Biochemist: The target is the HTH-type transcriptional repressor ComR: MGRPRQFDPETAVDQAMEVFWRKGYAGTTPQDLVDALGIGKGSLYNAFGSKHALFERALRRYRDTQAQRLIALFESEGPVKERLRAALELLVALDFADPDRRGCMAVNAAAELAGTDPTSSELVREMFARTESALQALVEEGKRSGEIAPNRNAACVGSLLLNTVVGLRVTARVAEGPEGTHRTIRAVLDLL
The starting minibinder is: MSLSEKEKKKKRKKKANKKYYKILQEFEEDIIRLDKEKASKEEWNKLKEAILKSAEDYEEALSQ

Modelled complex:
């Protein structure tokens, strides 16, 4: 007869990620994590050290499993503007299909924790920079193909697009429906 | 626009949104699956086409 199985740390981090994503860092109590993970408070702290350490692992997990799907559409086939539109419309599906309207954990973390959590801020900054670089590259490709005017500054447009994505992930959380998001997407594409 | 016309437009928007939300739930499931499976470019292109078509249909439903 073997020992009872230990809990799986990766599954526990996934479960914690779901709680932190929904409730935010400050809004998540140790009891919330105990309930979600199904382990005792002592076991929680023994495994992860602190709520903050578990949050950092959860945010890294979010980066590794959730934050790359826009880039998959940027790197798909077809016209650049079509790929950009599809990526922005993917955000509509992610945000409006979610009954909890969780938005983006990275955007939410930036808003909650900037200035008080340098490790989380650095991770979110990296995630934003990666997305911005991908958007800039997409604009550069569009300039080469003739879809985007050659005199557009790709770094400036990439920055504008990143901030549009960030803004859409926030406003979708409080919107009654996706009409406003679709209006923004059309406006962005018309301006390119 | 009269109050009655304003109410009719709000009702059409709500109906269009309800239909669209069901489609978006299917897309969310597909996005998660494709991401987890590290799906091929071909599979992502198929999803891209469905997303664009559904967005066009939704926008058409809102245009009255």
């Amino acid at each position: 007869m073997g020992r009872p199985r230990q809990f799986d740390p990766e599954t526990a981090v996934d479960q914690a990620m779901e709680v932190f994503w929904r409730k935010g860092y400050a809004g998540t109590t140790p009891q919330d994590l105990v309930d979600a993970l199904g382990i005792g408070k002592g076991s929680l702290y023994n495994a992860f050290g602190s709520k903050h350490a578990l949050f950092e692992r959860a945010l890294r997990r979010y980066r590794d499993t959730q934050a790359q799907r826009l880039i998959a559409l940027f790197e798909s086939e077809g016209p650049v503007k079509e790929r950009l539109r599809a990526a922005l419309e993917l955000l509509v599906a992610l945000d409006f299909a979610d009954p909890d309207r969780r938005g983006c954990m990275a955007v939410n973390a930036a808003a909650e924790l900037a200035g008080t959590d340098p490790t989380s801020s650095e991770l979110v900054r990296e995630m934003f920079a990666r997305t911005e670089s991908a958007l800039q590259a997409l604009v550069e490709e569009g300039k080469r193909s003739g879809e985007i005017a050659p005199n557009r500054n790709a770094a400036c447009v990439g920055s504008l697009l990143l901030n549009t994505v960030v803004g859409l992930r926030v406003t979708a959380r409080v919107a009654e429906g996706p009409e406003g998001t679709h209006r923004t997407i059309r406006a962005v594409l018309d301006l390119l | 626009m009269s109050l009655s016309e304003k109410e009719k437009k709000k009702k059409r928007k709500k109906k269009a949104n309800k239909k669209y939300y069901k489609i978006l739930q299917e897309f969310e499931e597909d996005i998660i699956r494709l991401d987890k499976e590290k799906a091929s470019k071909e599979e992502w292109n198929k999803l891209k086409e469905a997303i664009l078509k559904s967005a066009e249909d939704y926008e058409e439903a809102l245009s009255q």
Where do they meet?

Structural biologist: Two binder helices cover a mostly helical surface, roughly T65 to A97 plus P178 to R186. Residues numbered 65 or higher here are the target's; lower numbers are the binder's. All structures and binding outcomes are computed estimates, not measurements.

Biochemist: The first step is F to I at position 27 and D to E at position 35. What happens?

Structural biologist: F27 grazes A93, and D35 forms a salt bridge with R69. Predicted affinity rises, making this the running best. I27 settles against A93, while the longer E35 keeps the bridge and also lies along R69. Either closer fit could help.

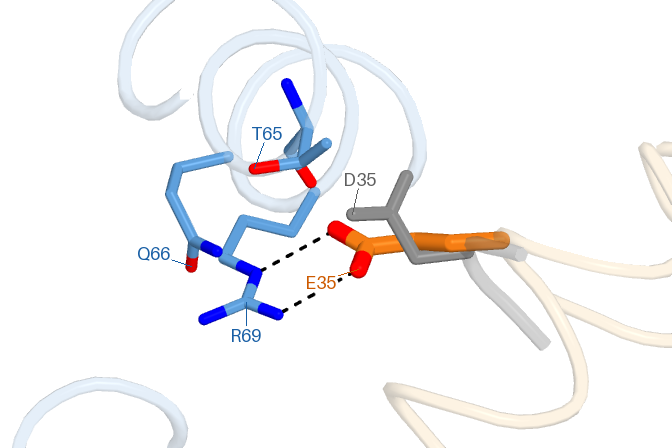
D to E at position 35 near T65, Q66 and R69, with the old side chain gray, the new orange and target residues blue. Here and below, any dashes link polar atoms that lie close in one sampled model; the text goes by what most predictions agree on, which may be fewer bonds.

Biochemist: What about W to D at position 44 and I to A at position 51?

Structural biologist: W44 rests on R69 and A72, and I51 on A86, E89 and L90. Predicted affinity falls sharply. Neither replacement holds a steady contact and the binder sits differently, probably for lack of nonpolar bulk.

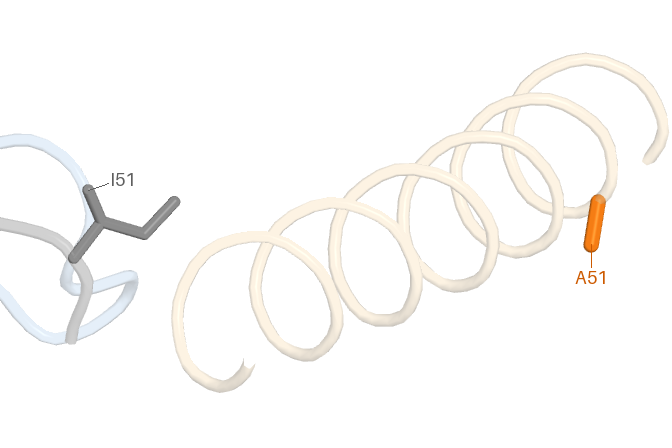
I to A at position 51, with the old binder overlaid on the new pose and no target residue close enough to draw.

Biochemist: And E to R at position 28, E to N at position 35 and W to A at position 44?

Structural biologist: E28 touches A97, E35 pairs with R69, and W44 covers R69 and A72. This is expected to be a weaker binder. R28 reaches L94 and D98 but nears the positive R102, N35 trades the bridge for a hydrogen bond to T65's backbone, and A44 leaves R69. Any could contribute.

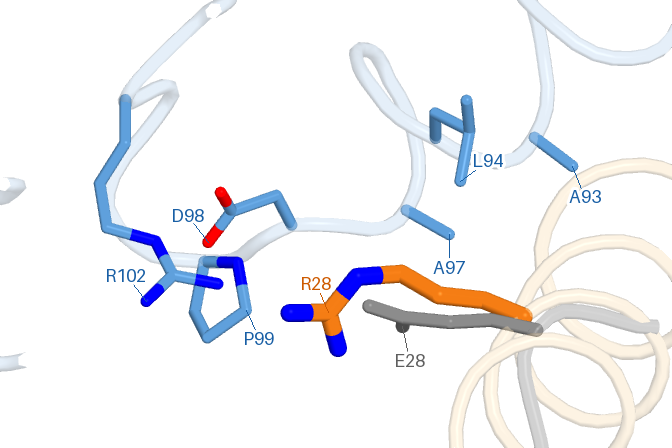
E to R at position 28, near L94, A97, D98 and R102.

Biochemist: K to L at position 48 and A to K at position 55?

Structural biologist: K48 bonds to E77's backbone and pairs with E82; A55 meets E89. The predicted effect is strongly negative. L48 loses both polar links, K55 extends to H182, and the binder shifts, breaking K13's bridge to E179. Lysine may be too bulky at 55.

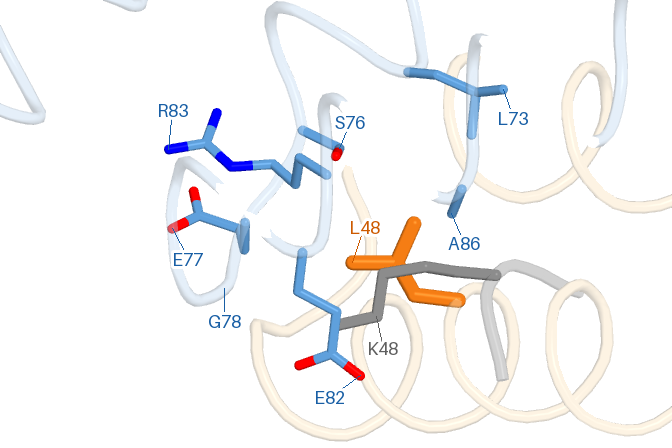
K to L at position 48, near E77, E82, R83 and A86.

Biochemist: How about I to L at position 27 and W to V at position 44?

Structural biologist: I27 sits against A93, and W44 against R69 and A72. The pair is expected to reduce affinity. Both replacements only brush the target, suggesting that greasiness needs the right shape and reach.

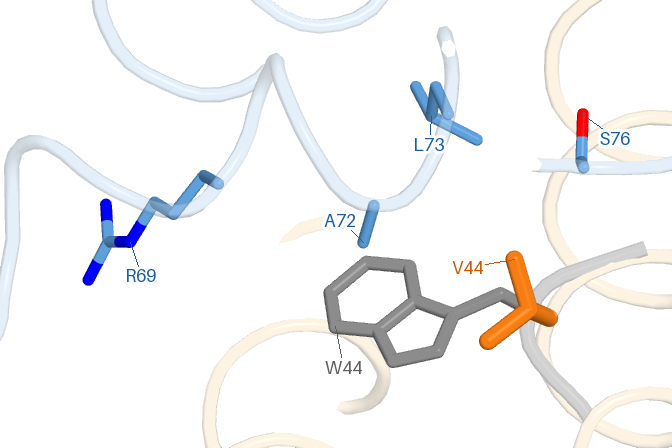
W to V at position 44, near R69, A72, L73 and S76.

Biochemist: E to L at position 35 and Y to E at position 58?

Structural biologist: E35 bridges to R69, and Y58 lies on P178 and H182. This is predicted to destabilize the complex greatly. The variant cannot be placed reliably, so its contacts are unknown. Losing a charge pair and an aromatic surface together is a plausible cause.

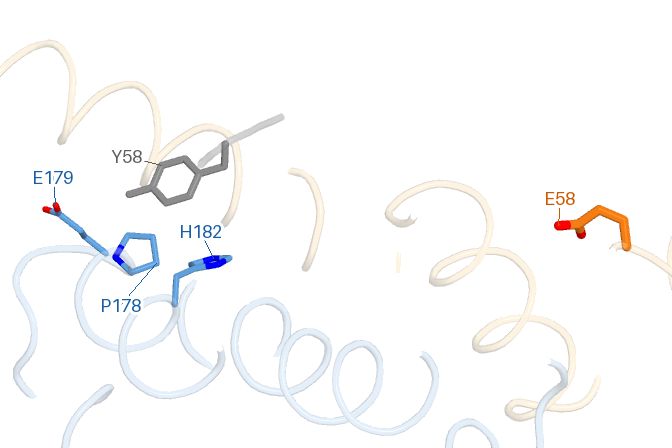
Y to E at position 58, overlaid on the earlier pose near P178, E179 and H182.

Biochemist: E to K at position 28 and I to S at position 31?

Structural biologist: E28 contacts A97, and I31 nestles among R69, L90 and L94. These are expected to enhance affinity, and both join the running best. K28 adds L94, despite nearby R102, and S31 hydrogen-bonds to R69. Those gains may outweigh E35 losing its bridge.

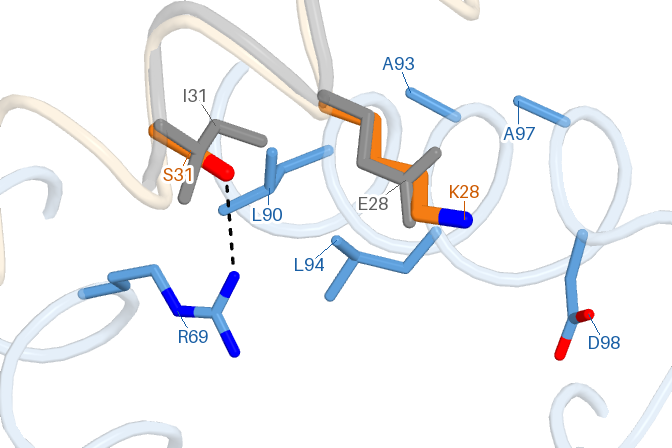
E to K at position 28 and I to S at position 31, near R69, L90, L94 and A97.

Biochemist: K to Y at position 13 and Y to F at position 20?

Structural biologist: K13 pairs with E179, while Y20 touches P178 and hydrogen-bonds to H182. Predicted affinity is about the same, so neither is kept. The rings still touch E179 and P178, respectively, and the lost polar links seem dispensable.

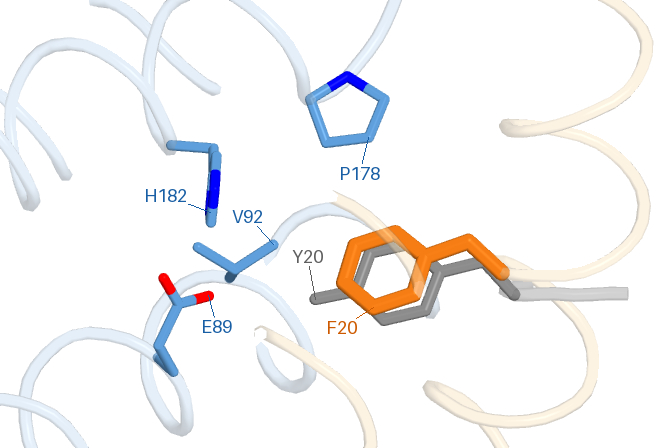
Y to F at position 20, near V92, P178 and H182.

Biochemist: K to E at position 41 and L to Y at position 52?

Structural biologist: K41 leans on S76, and L52 on E82, R85 and A86. Expect a much weaker binder. E41 bonds to E77's backbone but brings like charges together, and Y52 bonds to E82's backbone while K48's bridge disappears. Repulsion or crowding could be responsible.

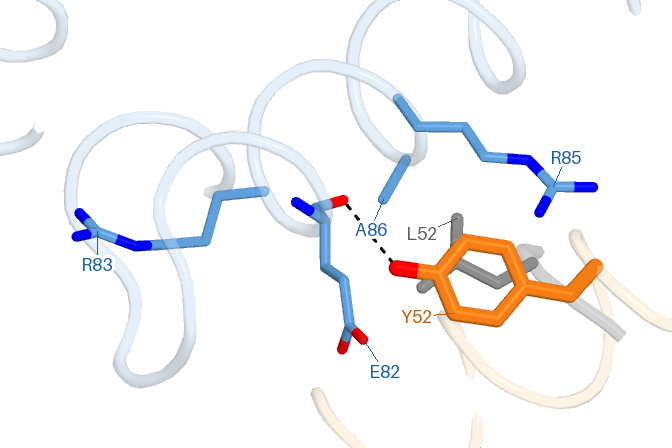
L to Y at position 52, near E82, R85 and A86.

Biochemist: K to Q at position 28, E to S at position 35 and K to N at position 48?

Structural biologist: K28 covers L94 and A97, E35 meets T65 and R69, and K48 links E77 and E82. Predicted affinity falls steeply. Q28 only skims the surface, S35 bonds to T65's backbone, and N48 retains just A86. Shortening three side chains probably loosens the fit.

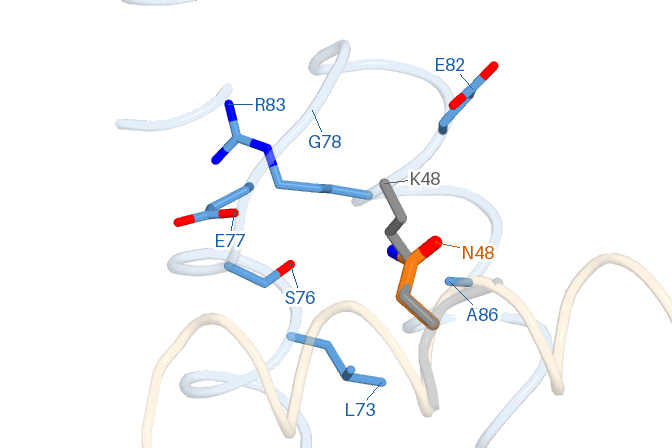
K to N at position 48, near E77, E82 and A86.

Biochemist: N to D at position 17, Q to K at position 25 and E to D at position 56?

Structural biologist: N17 hydrogen-bonds to E179, Q25 touches A97, and E56 hardly reaches R85. The trio is predicted to stabilize the complex and enters the running best. D17 and K25 make little or no contact, but D56 forms a salt bridge with R85, a plausible though unisolated source of the gain.

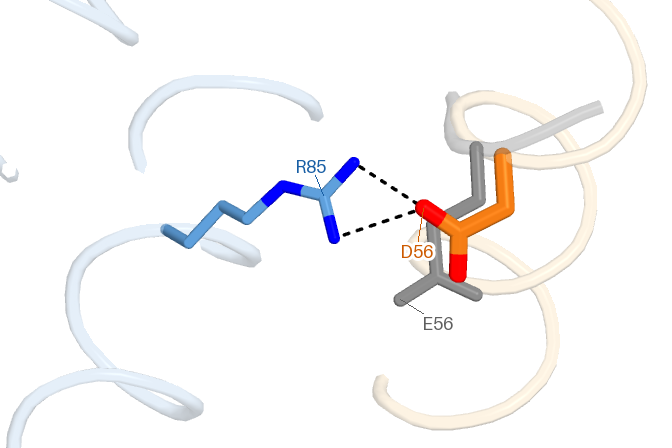
E to D at position 56, beside R85.

Biochemist: Y to K at position 20 and S to Q at position 31?

Structural biologist: Y20 now contacts V92 and H182, and S31 bonds to R69. The predicted effect is negative. K20 merely grazes P178, while Q31 reaches L90 and L94 but loses the hydrogen bond. The missing ring or bond may explain it.

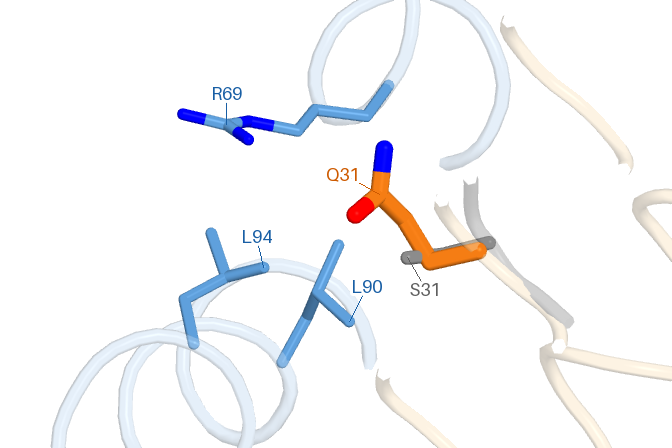
S to Q at position 31, near R69, L90 and L94.

Biochemist: L to R at position 24, K to Q at position 25 and I to G at position 51?

Structural biologist: L24 lies on V92 and A93, K25 brushes A97, and I51 spans A86, E89 and L90. Predicted affinity falls drastically, and no trustworthy placement emerges. Since the starting design had Q25, I suspect the charge on a nonpolar patch or the gap left by glycine.

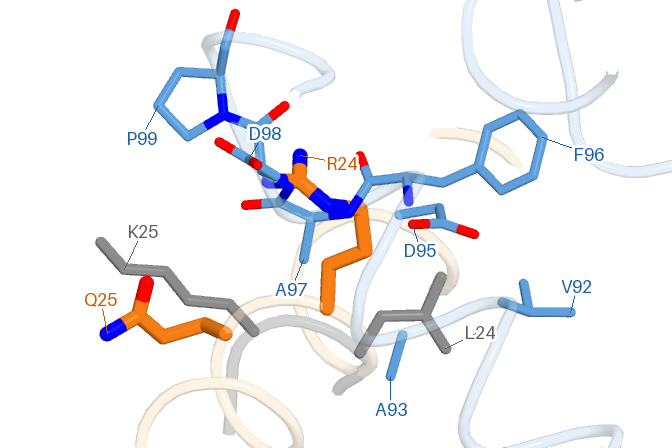
L to R at position 24 and K to Q at position 25, overlaid on the earlier pose near V92, A93 and A97.

Biochemist: Y to R at position 20, K to E at position 48 and D to R at position 56?

Structural biologist: Y20 bonds to H182, K48 pairs with E82, and D56 with R85. Together these are expected to reduce affinity. R20 finds a bridge to E89 and E48 bonds to S76, but R56 holds nothing. The new links apparently cannot replace the ring and both original bridges.

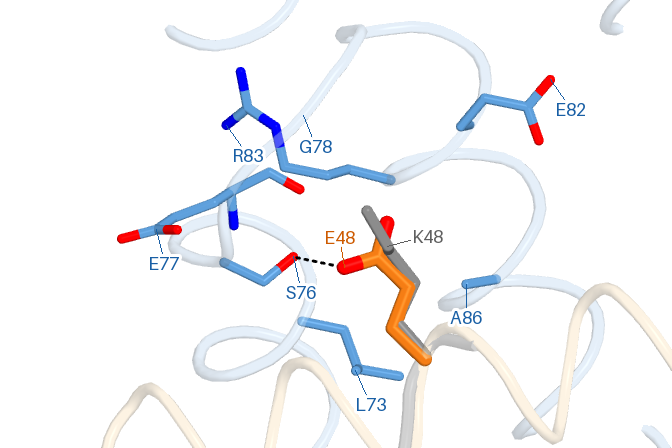
K to E at position 48, near S76, E77, E82 and A86.

Biochemist: I to L at position 32 and E to D at position 35?

Structural biologist: I32 skims R69, while E35 again bridges to R69 and also bonds to Q68's backbone. Predicted affinity is essentially unchanged, and neither carries forward. L32 stays peripheral and D35 only rests against R69, so glutamate's extra contacts appear to add little.

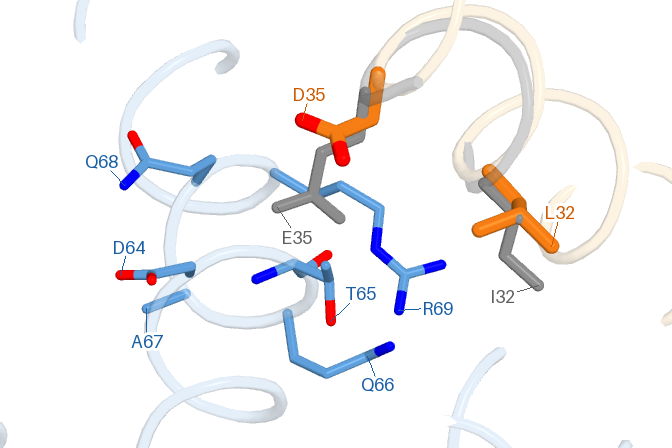
I to L at position 32 and E to D at position 35, near T65, Q66, Q68 and R69.

Biochemist: E to G at position 26, K to A at position 48 and E to K at position 49?

Structural biologist: E26 and E49 have no lasting contacts; K48 links E77 and E82. The predicted effect is neutral, so the running best stands. G26 and K49 stay clear, and A48 scarcely touches L73 and A86. K48's links therefore look dispensable here, and the contacts alone don't explain why other variants at 48 fared worse.

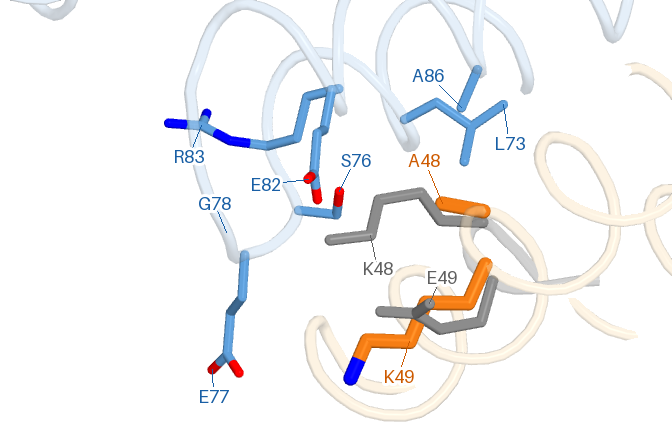
K to A at position 48 and E to K at position 49, near L73, E77, E82 and A86.

Biochemist: Which design is best overall?

Structural biologist: The one carrying D17, K25, I27, K28, S31, E35 and D56. It has a confidently modelled interface and is expected to be a much stronger binder than the start: MSLSEKEKKKKRKKKADKKYYKILKEIKEDSIRLEKEKASKEEWNKLKEAILKSADDYEEALSQ

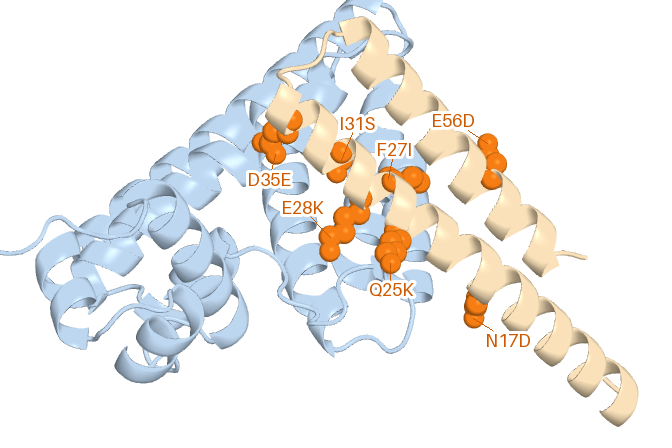
The final complex, with the target pale blue, the binder pale orange and side chains differing from the start as orange spheres.

Biochemist: So what does this target want?

Structural biologist: Every step combines substitutions, so individual preferences are inferences. The predictions favor a nonpolar core: L24 and I27 against V92 and A93, W44 over R69 and A72, and I51 and L52 around A86, with aromatic rings at 20 and 58 near P178 and H182. Around it, they favor K28 reaching L94, a small polar residue at 31 and an acid at 35 beside R69, and D56 facing R85. The bridges from K13 and K48 seem negotiable. They disfavor shrinking 44 or 51, charging 20, 24 or 58, enlarging 52 or 55, and placing an acid at 41 beside E77.